The starting design is a 123-residue nanobody modelled against a DUF7273 domain-containing protein from Caudoviricetes. Every complex here is computed, and every outcome is a prediction drawn from those models rather than a measurement.

Target: MYSHHLIADQSDHDLRDDMARELMTVNELLKDEGRTMSALQARQAAQAVITGEISLDRGNEILCALENRLGG

Starting binder: EVQLLESGGGEVQPGGSLRLSCAASGFTVSKNAMSWYRQAPGKQREWVSTILRSGRTLYAESVKGRFTISRDNAKNTLYLQMSSLRAEDTAVYYCATLLDSSDDDGDSPKDYWGQGTLVTVKP

Backbone model:
Amino acid sequence: MYSHHLIADQSDHDLRDDMARELMTVNELLKDEGRTMSALQARQAAQAVITGEISLDRGNEILCALENRLGG
Amino acid sequence: EVQLLESGGGEVQPGGSLRLSCAASGFTVSKNAMSWYRQAPGKQREWVSTILRSGRTLYAESVKGRFTISRDNAKNTLYLQMSSLRAEDTAVYYCATLLDSSDDDGDSPKDYWGQGTLVTVKP
Repeated sequence: MYSHHLIADQSDHDLRDDMARELMTVNELLKDEGRTMSALQARQAAQAVITGEISLDRGNEILCALENRLGG
Repeated sequence: EVQLLESGGGEVQPGGSLRLSCAASGFTVSKNAMSWYRQAPGKQREWVSTILRSGRTLYAESVKGRFTISRDNAKNTLYLQMSSLRAEDTAVYYCATLLDSSDDDGDSPKDYWGQGTLVTVKP
């Protein structure tokens, strides 16, 4: 698999993509609620997860925290 | 008060299955993202799986296809169905959530963890 071999140093590449997609979904929902700063955090976290700038543990913490703000 | 109580751990043969439970009180499981973590002796804590408020699920690569996270909203309980267990799955398993009481004022979320339940996969 070309994709897997190219990201062998980041063996969790598919997971990072999935997490970033969920963060971008949360970004859109937070924007819809007028929560501009939380929405910015979600977008920044999505980028950081994709690039590997933050760990999967930290990405999960941010995703859960921001999703839990929805529906207030 | 918030409480998380894990159960269902035990000893199992390689290839075996276990189902972990996490009974929650003081908050509603379906209204919060919920996660499982594990910590093997002498190792750092490792994220395992998350179920989001939406019901969407995420899994660490090491467990994808073998573990299934789910919840029972009527029982306010989180589950982790583990199958095809391997020696490297031996760990204390914790359920966790991040509860955030703030709206947009920037308050830090508060971590809530259970006491853990031990899973041992024997040779």

Numbering is sequential along each chain, with no antibody scheme. The binder sits on a mostly helical surface. Its S35, Y37 and T50 hydrogen-bond to target N60, its W47 rests on target L15, D57 and N60, and its CDR2 backbone holds target E67. Each round mutates the baseline, the best binder so far.

## Round 1: A33N+D104G

Binder A33, in CDR1, lies against target C64, and its backbone hydrogen-bonds to target N68. D104, in CDR3, has no steady partner. Of baseline and variant, the better predicted binder is the baseline, by far. The variant cannot be placed confidently. Asparagine may crowd target C64, although the two mutations are not tested separately.

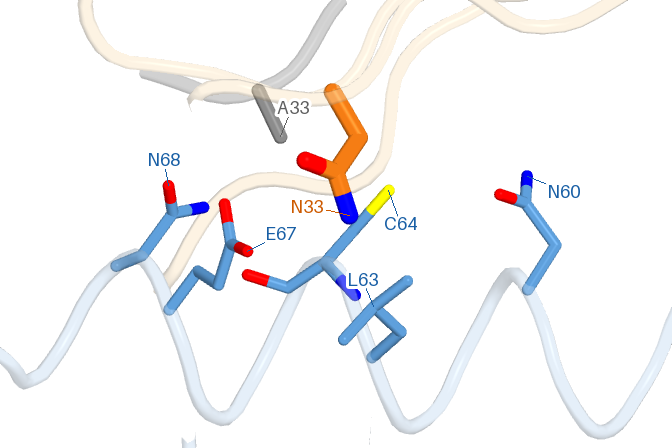
A33N near target C64 and N68, with the old side chain gray, the new one orange and target residues blue. Each close-up shows one of several predicted models, with close polar atoms joined by dashes; the discussion ignores those that don't recur across predictions.

## Round 2: D100E

Binder D100, in CDR3, forms a salt bridge with target R69. Modelling suggests that upon D100E the binder retains its affinity, and the baseline stands. Glutamate keeps the bridge and also leans on R69, while binder L58 loses target L15. Either acid seems able to reach this flexible partner.

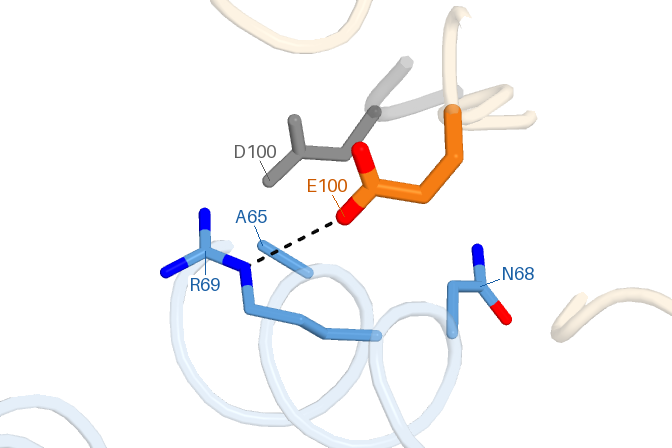
D100E beside target A65, N68 and R69.

## Round 3: K31R+L52F

Binder K31, in CDR1, grazes target N68, while L52, in CDR2, nestles among target E22, L63 and E67. The variant's predicted affinity sinks below that of the baseline, which is kept. No reliable pose emerges. Since K31R preserves charge at a marginal contact, the bulkier ring at 52 is the likelier cause.

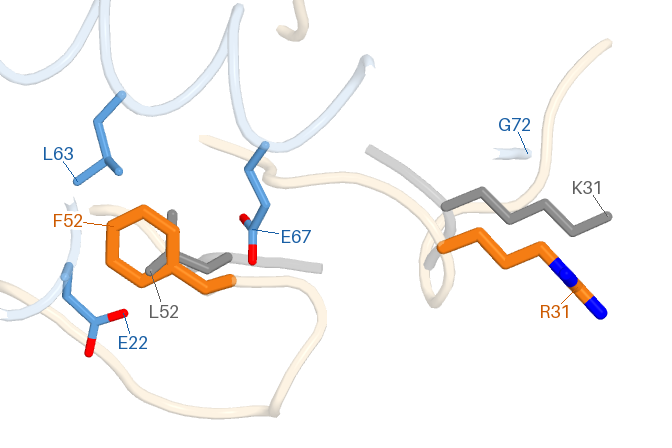
L52F and K31R with target E22, L63, E67 and G72.

## Round 4: D104W

Binder D104 makes no lasting target contact. Carrying D104W, the binder forms an interaction predicted to match the baseline's, so the mutation is dropped. Tryptophan finds no partner either, and binder L58 and L98 lose target L15 and E61, respectively. Added hydrophobic surface presumably offers little unless it is buried.

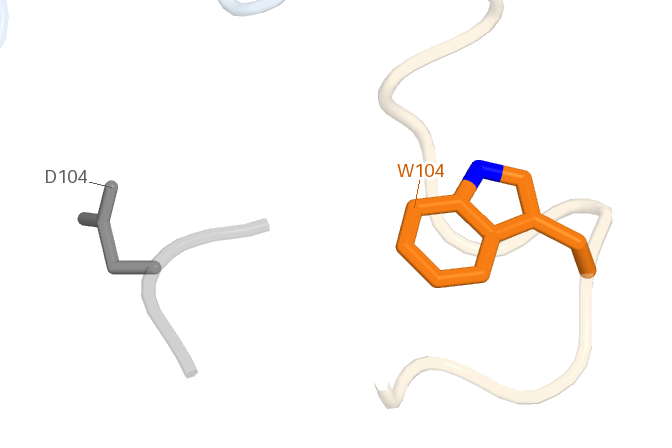
D104W, with the old binder laid onto the new pose and no target residue close enough to draw.

## Round 5: K31S+L52W

Binder K31 skims target N68, and binder L52 fits against target E22, L63 and E67. The pair is computed to be a strongly affinity-reducing change and is discarded. The model finds no dependable placement. As with phenylalanine, the space around leucine may be too tight for a large, rigid ring.

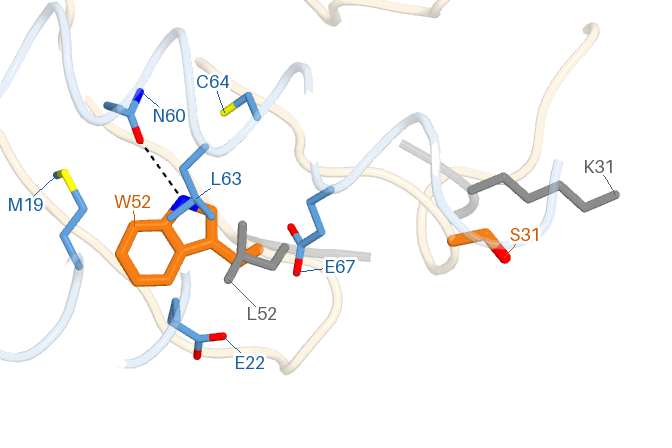
L52W and K31S with target M19, E22, L63 and E67.

## Round 6: A33Y

Binder A33 sets its methyl group against target C64, next to its backbone bond with target N68. After A33Y, the binder is expected to show a large loss in affinity, and alanine stays. The pose is uncertain, but this lone mutation isolates the position: there is probably no room for tyrosine so near the helix.

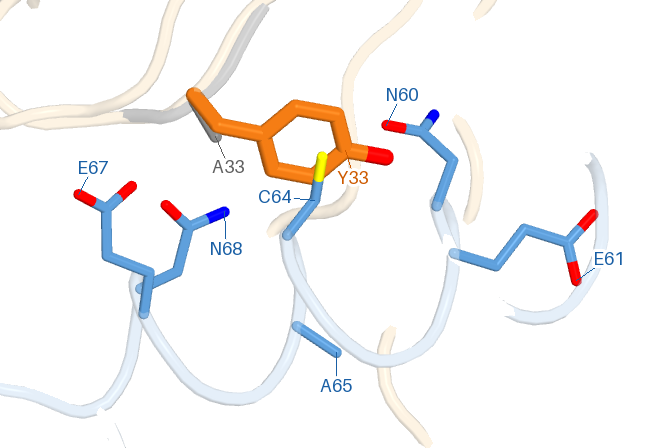
A33Y laid onto the baseline pose, near target N60, C64 and N68.

## Round 7: L52N+P109A

Binder L52 contacts target E22, L63 and E67, while P109, in CDR3, only brushes target A65. Of the two designs, the baseline is predicted to bind far better and remains. The variant has no convincing pose. Asparagine is close to leucine in size but polar, so lost hydrophobic packing is plausible, though removing proline could also loosen CDR3.

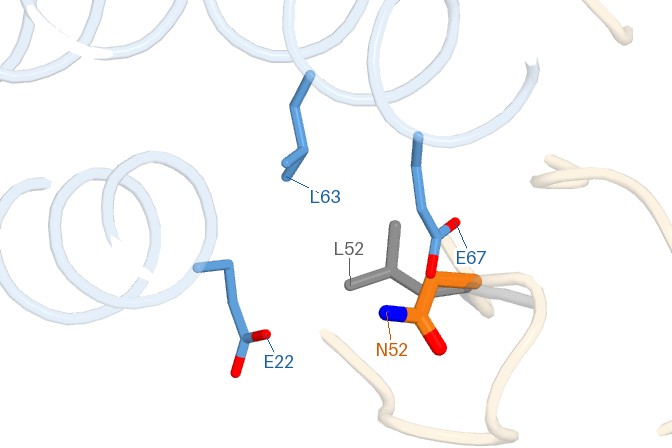
L52N laid onto the baseline pose, among target E22, L63 and E67.

## Round 8: A33F+S54K

Binder A33 meets target C64 and N68, and the backbone of S54, in CDR2, bonds to target E67. Modelling suggests that the binder loses much of its affinity, so neither mutation is kept. No trustworthy complex forms in the model. Another enlarged residue at 33 fits the crowding explanation, leaving the effect of S54K unknown.

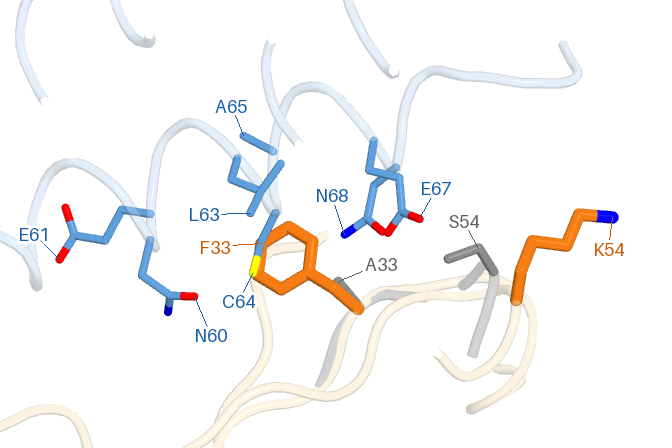
A33F and S54K laid onto the baseline pose, near target C64, E67 and N68.

## Round 9: D103Q

Binder D103, in CDR3, hydrogen-bonds through its backbone to target R35. The variant's predicted affinity stays level with the baseline, which is retained. Glutamine loses that bond and just reaches target R69, and binder R45, W47 and L58 shed some contacts. These interactions appear dispensable here.

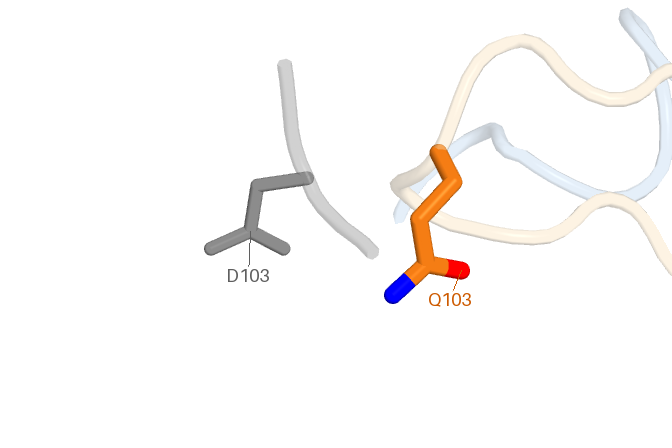
D103Q, with the old binder laid onto the new pose and no target residue within drawing distance.

## Round 10: L58F

Binder L58, in CDR2, rests on target L15 and D18. With L58F, the modelled interaction is far stronger, and the variant becomes the baseline. Phenylalanine spreads across target D18, M19, E22 and L63, while binder R56 gains a salt bridge to target D18. The ring probably covers a hydrophobic patch, target M19 and L63, that leucine leaves unfilled.

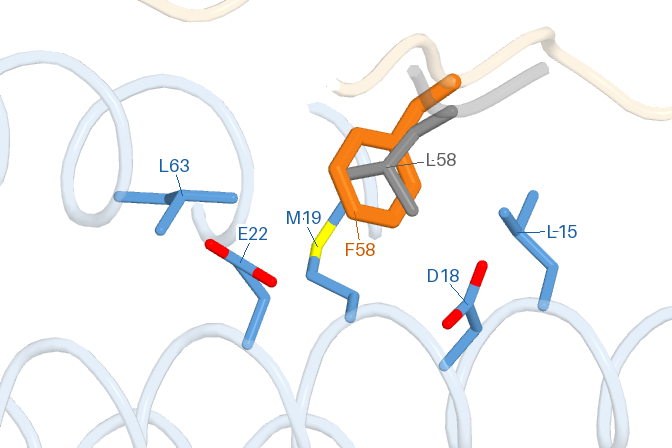
L58F among target L15, D18, M19, E22 and L63.

## Round 11: N32R+S108P

Binder N32, in CDR1, lightly touches target N68, and S108, in CDR3, has no stable contact. The pair is predicted to enhance affinity, and both mutations join the baseline. Neither residue gains a contact, but binder R53 now bonds to the backbone of target N68, and binder R45 loses its bridge to target E61. The contacts leave the gain largely unexplained, though proline may stiffen the loop.

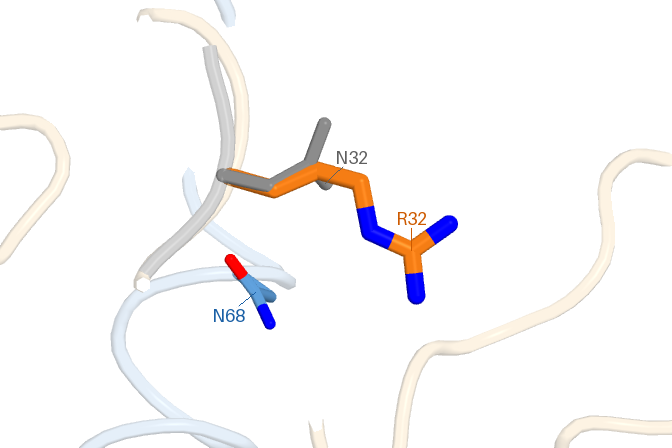
N32R beside target N68.

## Round 12: L98F+L99I

In this baseline, binder L98 only skirts target N60, E61, C64, A65 and N68, and its CDR3 neighbour L99 grazes target A65. After both mutations, the binder is expected to show parity with the baseline, which stays. Binder F98 settles on target E61 and C64, with a backbone bond to N68, and I99 brushes target N68. The contacts do not explain why closer packing brings no net gain.

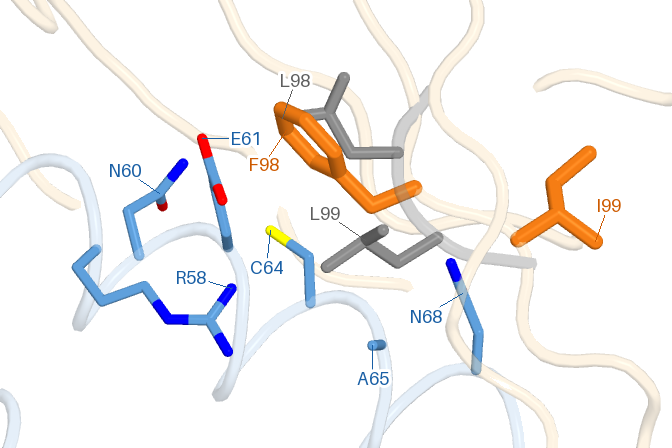
L98F and L99I with target E61, C64, A65 and N68.

## Round 13: R32T+L98F

Binder R32 barely reaches target N68, and binder L98 lies loosely along the same helix. Of baseline and variant, the better predicted binder is the variant, which is carried forward. T32 remains marginal, while F98 covers target E61, C64 and A65 and bonds through its backbone to N68. Binder T97 gains a hydrogen bond to target N68 as binder R53 loses one, and binder D105 bonds to the backbone of target T36 and M37. Fuller packing may help, but given round 12, L98F cannot take sole credit.

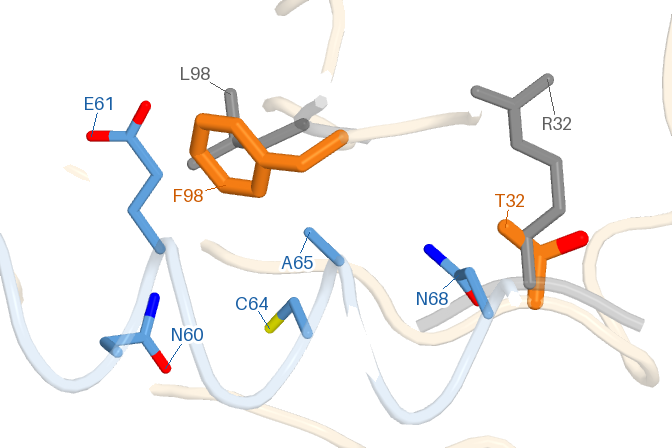
L98F and R32T with target E61, C64, A65 and N68.

## Round 14: S35R+S54G

Binder S35, in CDR1, hydrogen-bonds to target N60, and the backbone of binder S54 to target E67. Modelling suggests a large loss of affinity, so the baseline holds. Both bonds disappear, and the new arginine lies against target C64. It is probably too long to replace serine in the compact polar network, while glycine may loosen CDR2.

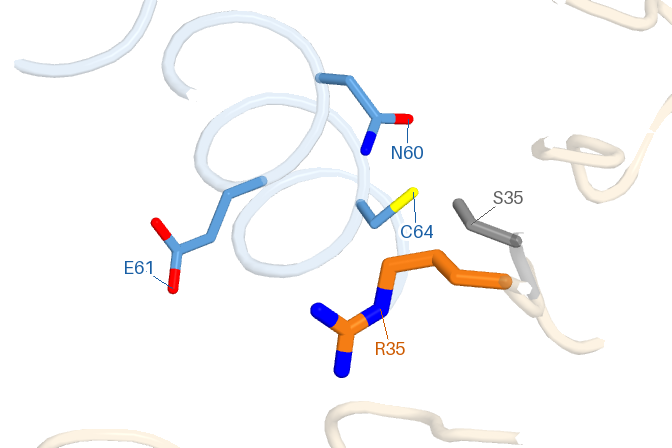
S35R near target N60, E61 and C64.

## Round 15: T32N+S102G

Binder T32 makes glancing contact with target N68, and S102, in CDR3, has no regular partner. Computed affinity stays level, leaving the baseline unchanged. Asparagine sits more closely against target N68, while binder L99 loses its packing there and G102 stays free. One contact may simply offset the other.

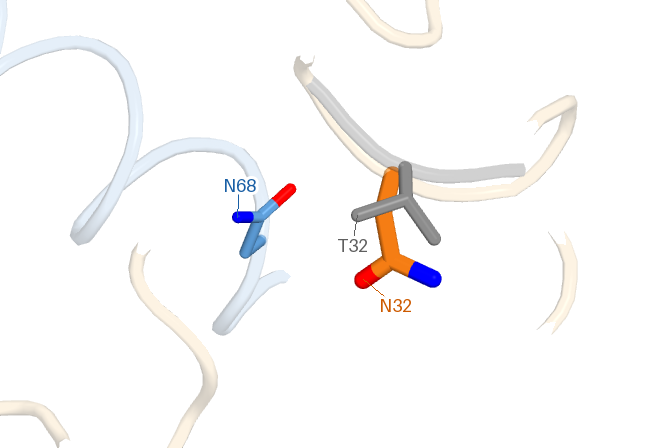
T32N beside target N68.

## Round 16: R56H

Binder R56, in CDR2, forms a salt bridge with target E22. Carrying R56H, the binder is predicted to match the baseline, and arginine is kept. Histidine rests on target E22 and hydrogen-bonds to D18, while binder G106 loses its bond to target Q41. The new contacts plausibly compensate for the lost charge pair.

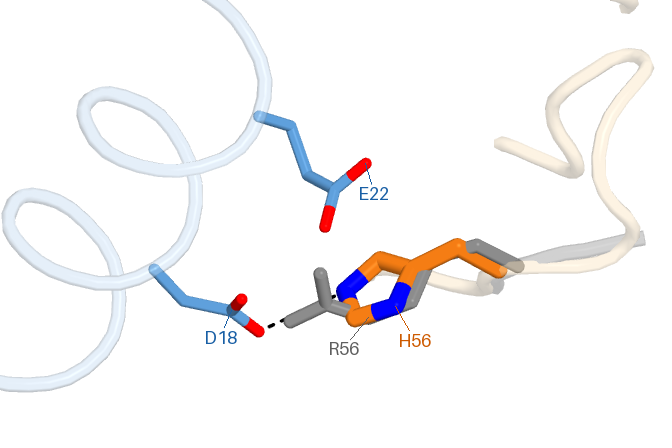
R56H with target D18 and E22.

## Round 17: T32D+F98N

Binder T32 grazes target N68, and binder F98 covers target E61, C64 and A65. The pair is predicted to reduce affinity sharply and is set aside. Both new residues engage target N68, but N98 keeps only A65 of the ring's packing partners, and binder T97 and L99 lose their hold on target N68. Lost nonpolar coverage is a likely cause, although the new charge at 32 may contribute.

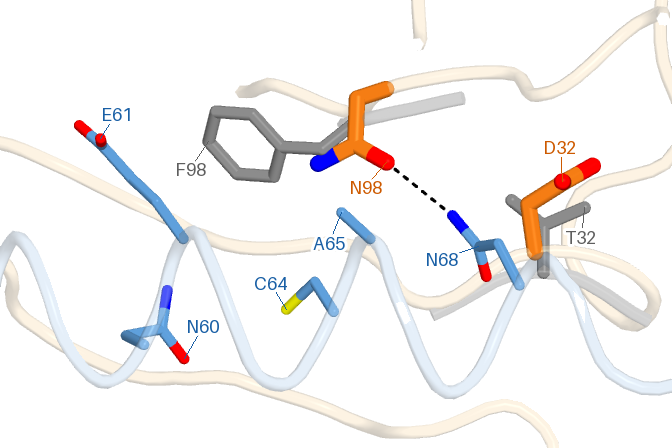
F98N and T32D with target E61, C64, A65 and N68.

## The resulting design

The best design overall comes from round 13. It differs from the start by N32T+L58F+L98F+S108P and is predicted to bind far better.

Final binder: EVQLLESGGGEVQPGGSLRLSCAASGFTVSKTAMSWYRQAPGKQREWVSTILRSGRTFYAESVKGRFTISRDNAKNTLYLQMSSLRAEDTAVYYCATFLDSSDDDGDPPKDYWGQGTLVTVKP

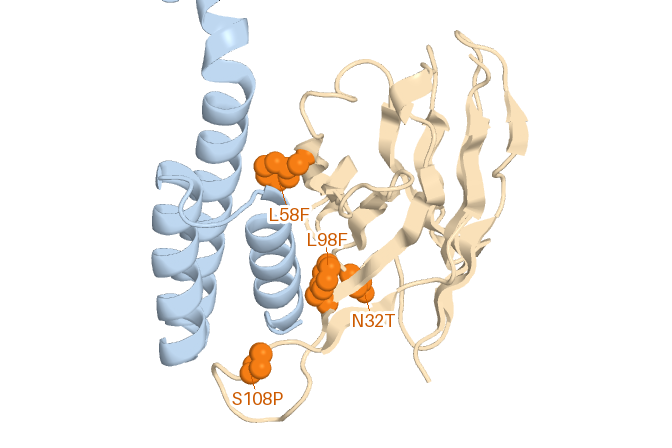
The final complex, with the target pale blue, the binder pale orange and side chains that differ from the start as orange spheres.

The predictions favor a binder that lies close along the target helix bearing N60, C64, E67 and N68. Binder S35, Y37, W47 and T50 supply hydrogen bonds to target N60, and the backbone of binder R53 and S54 holds target E67. Binder position 33 does best with a tiny side chain, and 52 with a medium aliphatic one. Phenylalanine at 58, against target M19 and L63, gives the clearest predicted gain. Phenylalanine at 98 and proline at 108 are favored only as parts of paired mutations.

The periphery is more permissive in the models: either acid serves at binder 100, arginine or histidine at 56, and positions 102 to 104 each tolerate a substitution. The predictions argue against larger residues at 33, aromatic or polar ones at 52, arginine at 35 and a small polar residue at 98, though of these only position 33 is tested alone.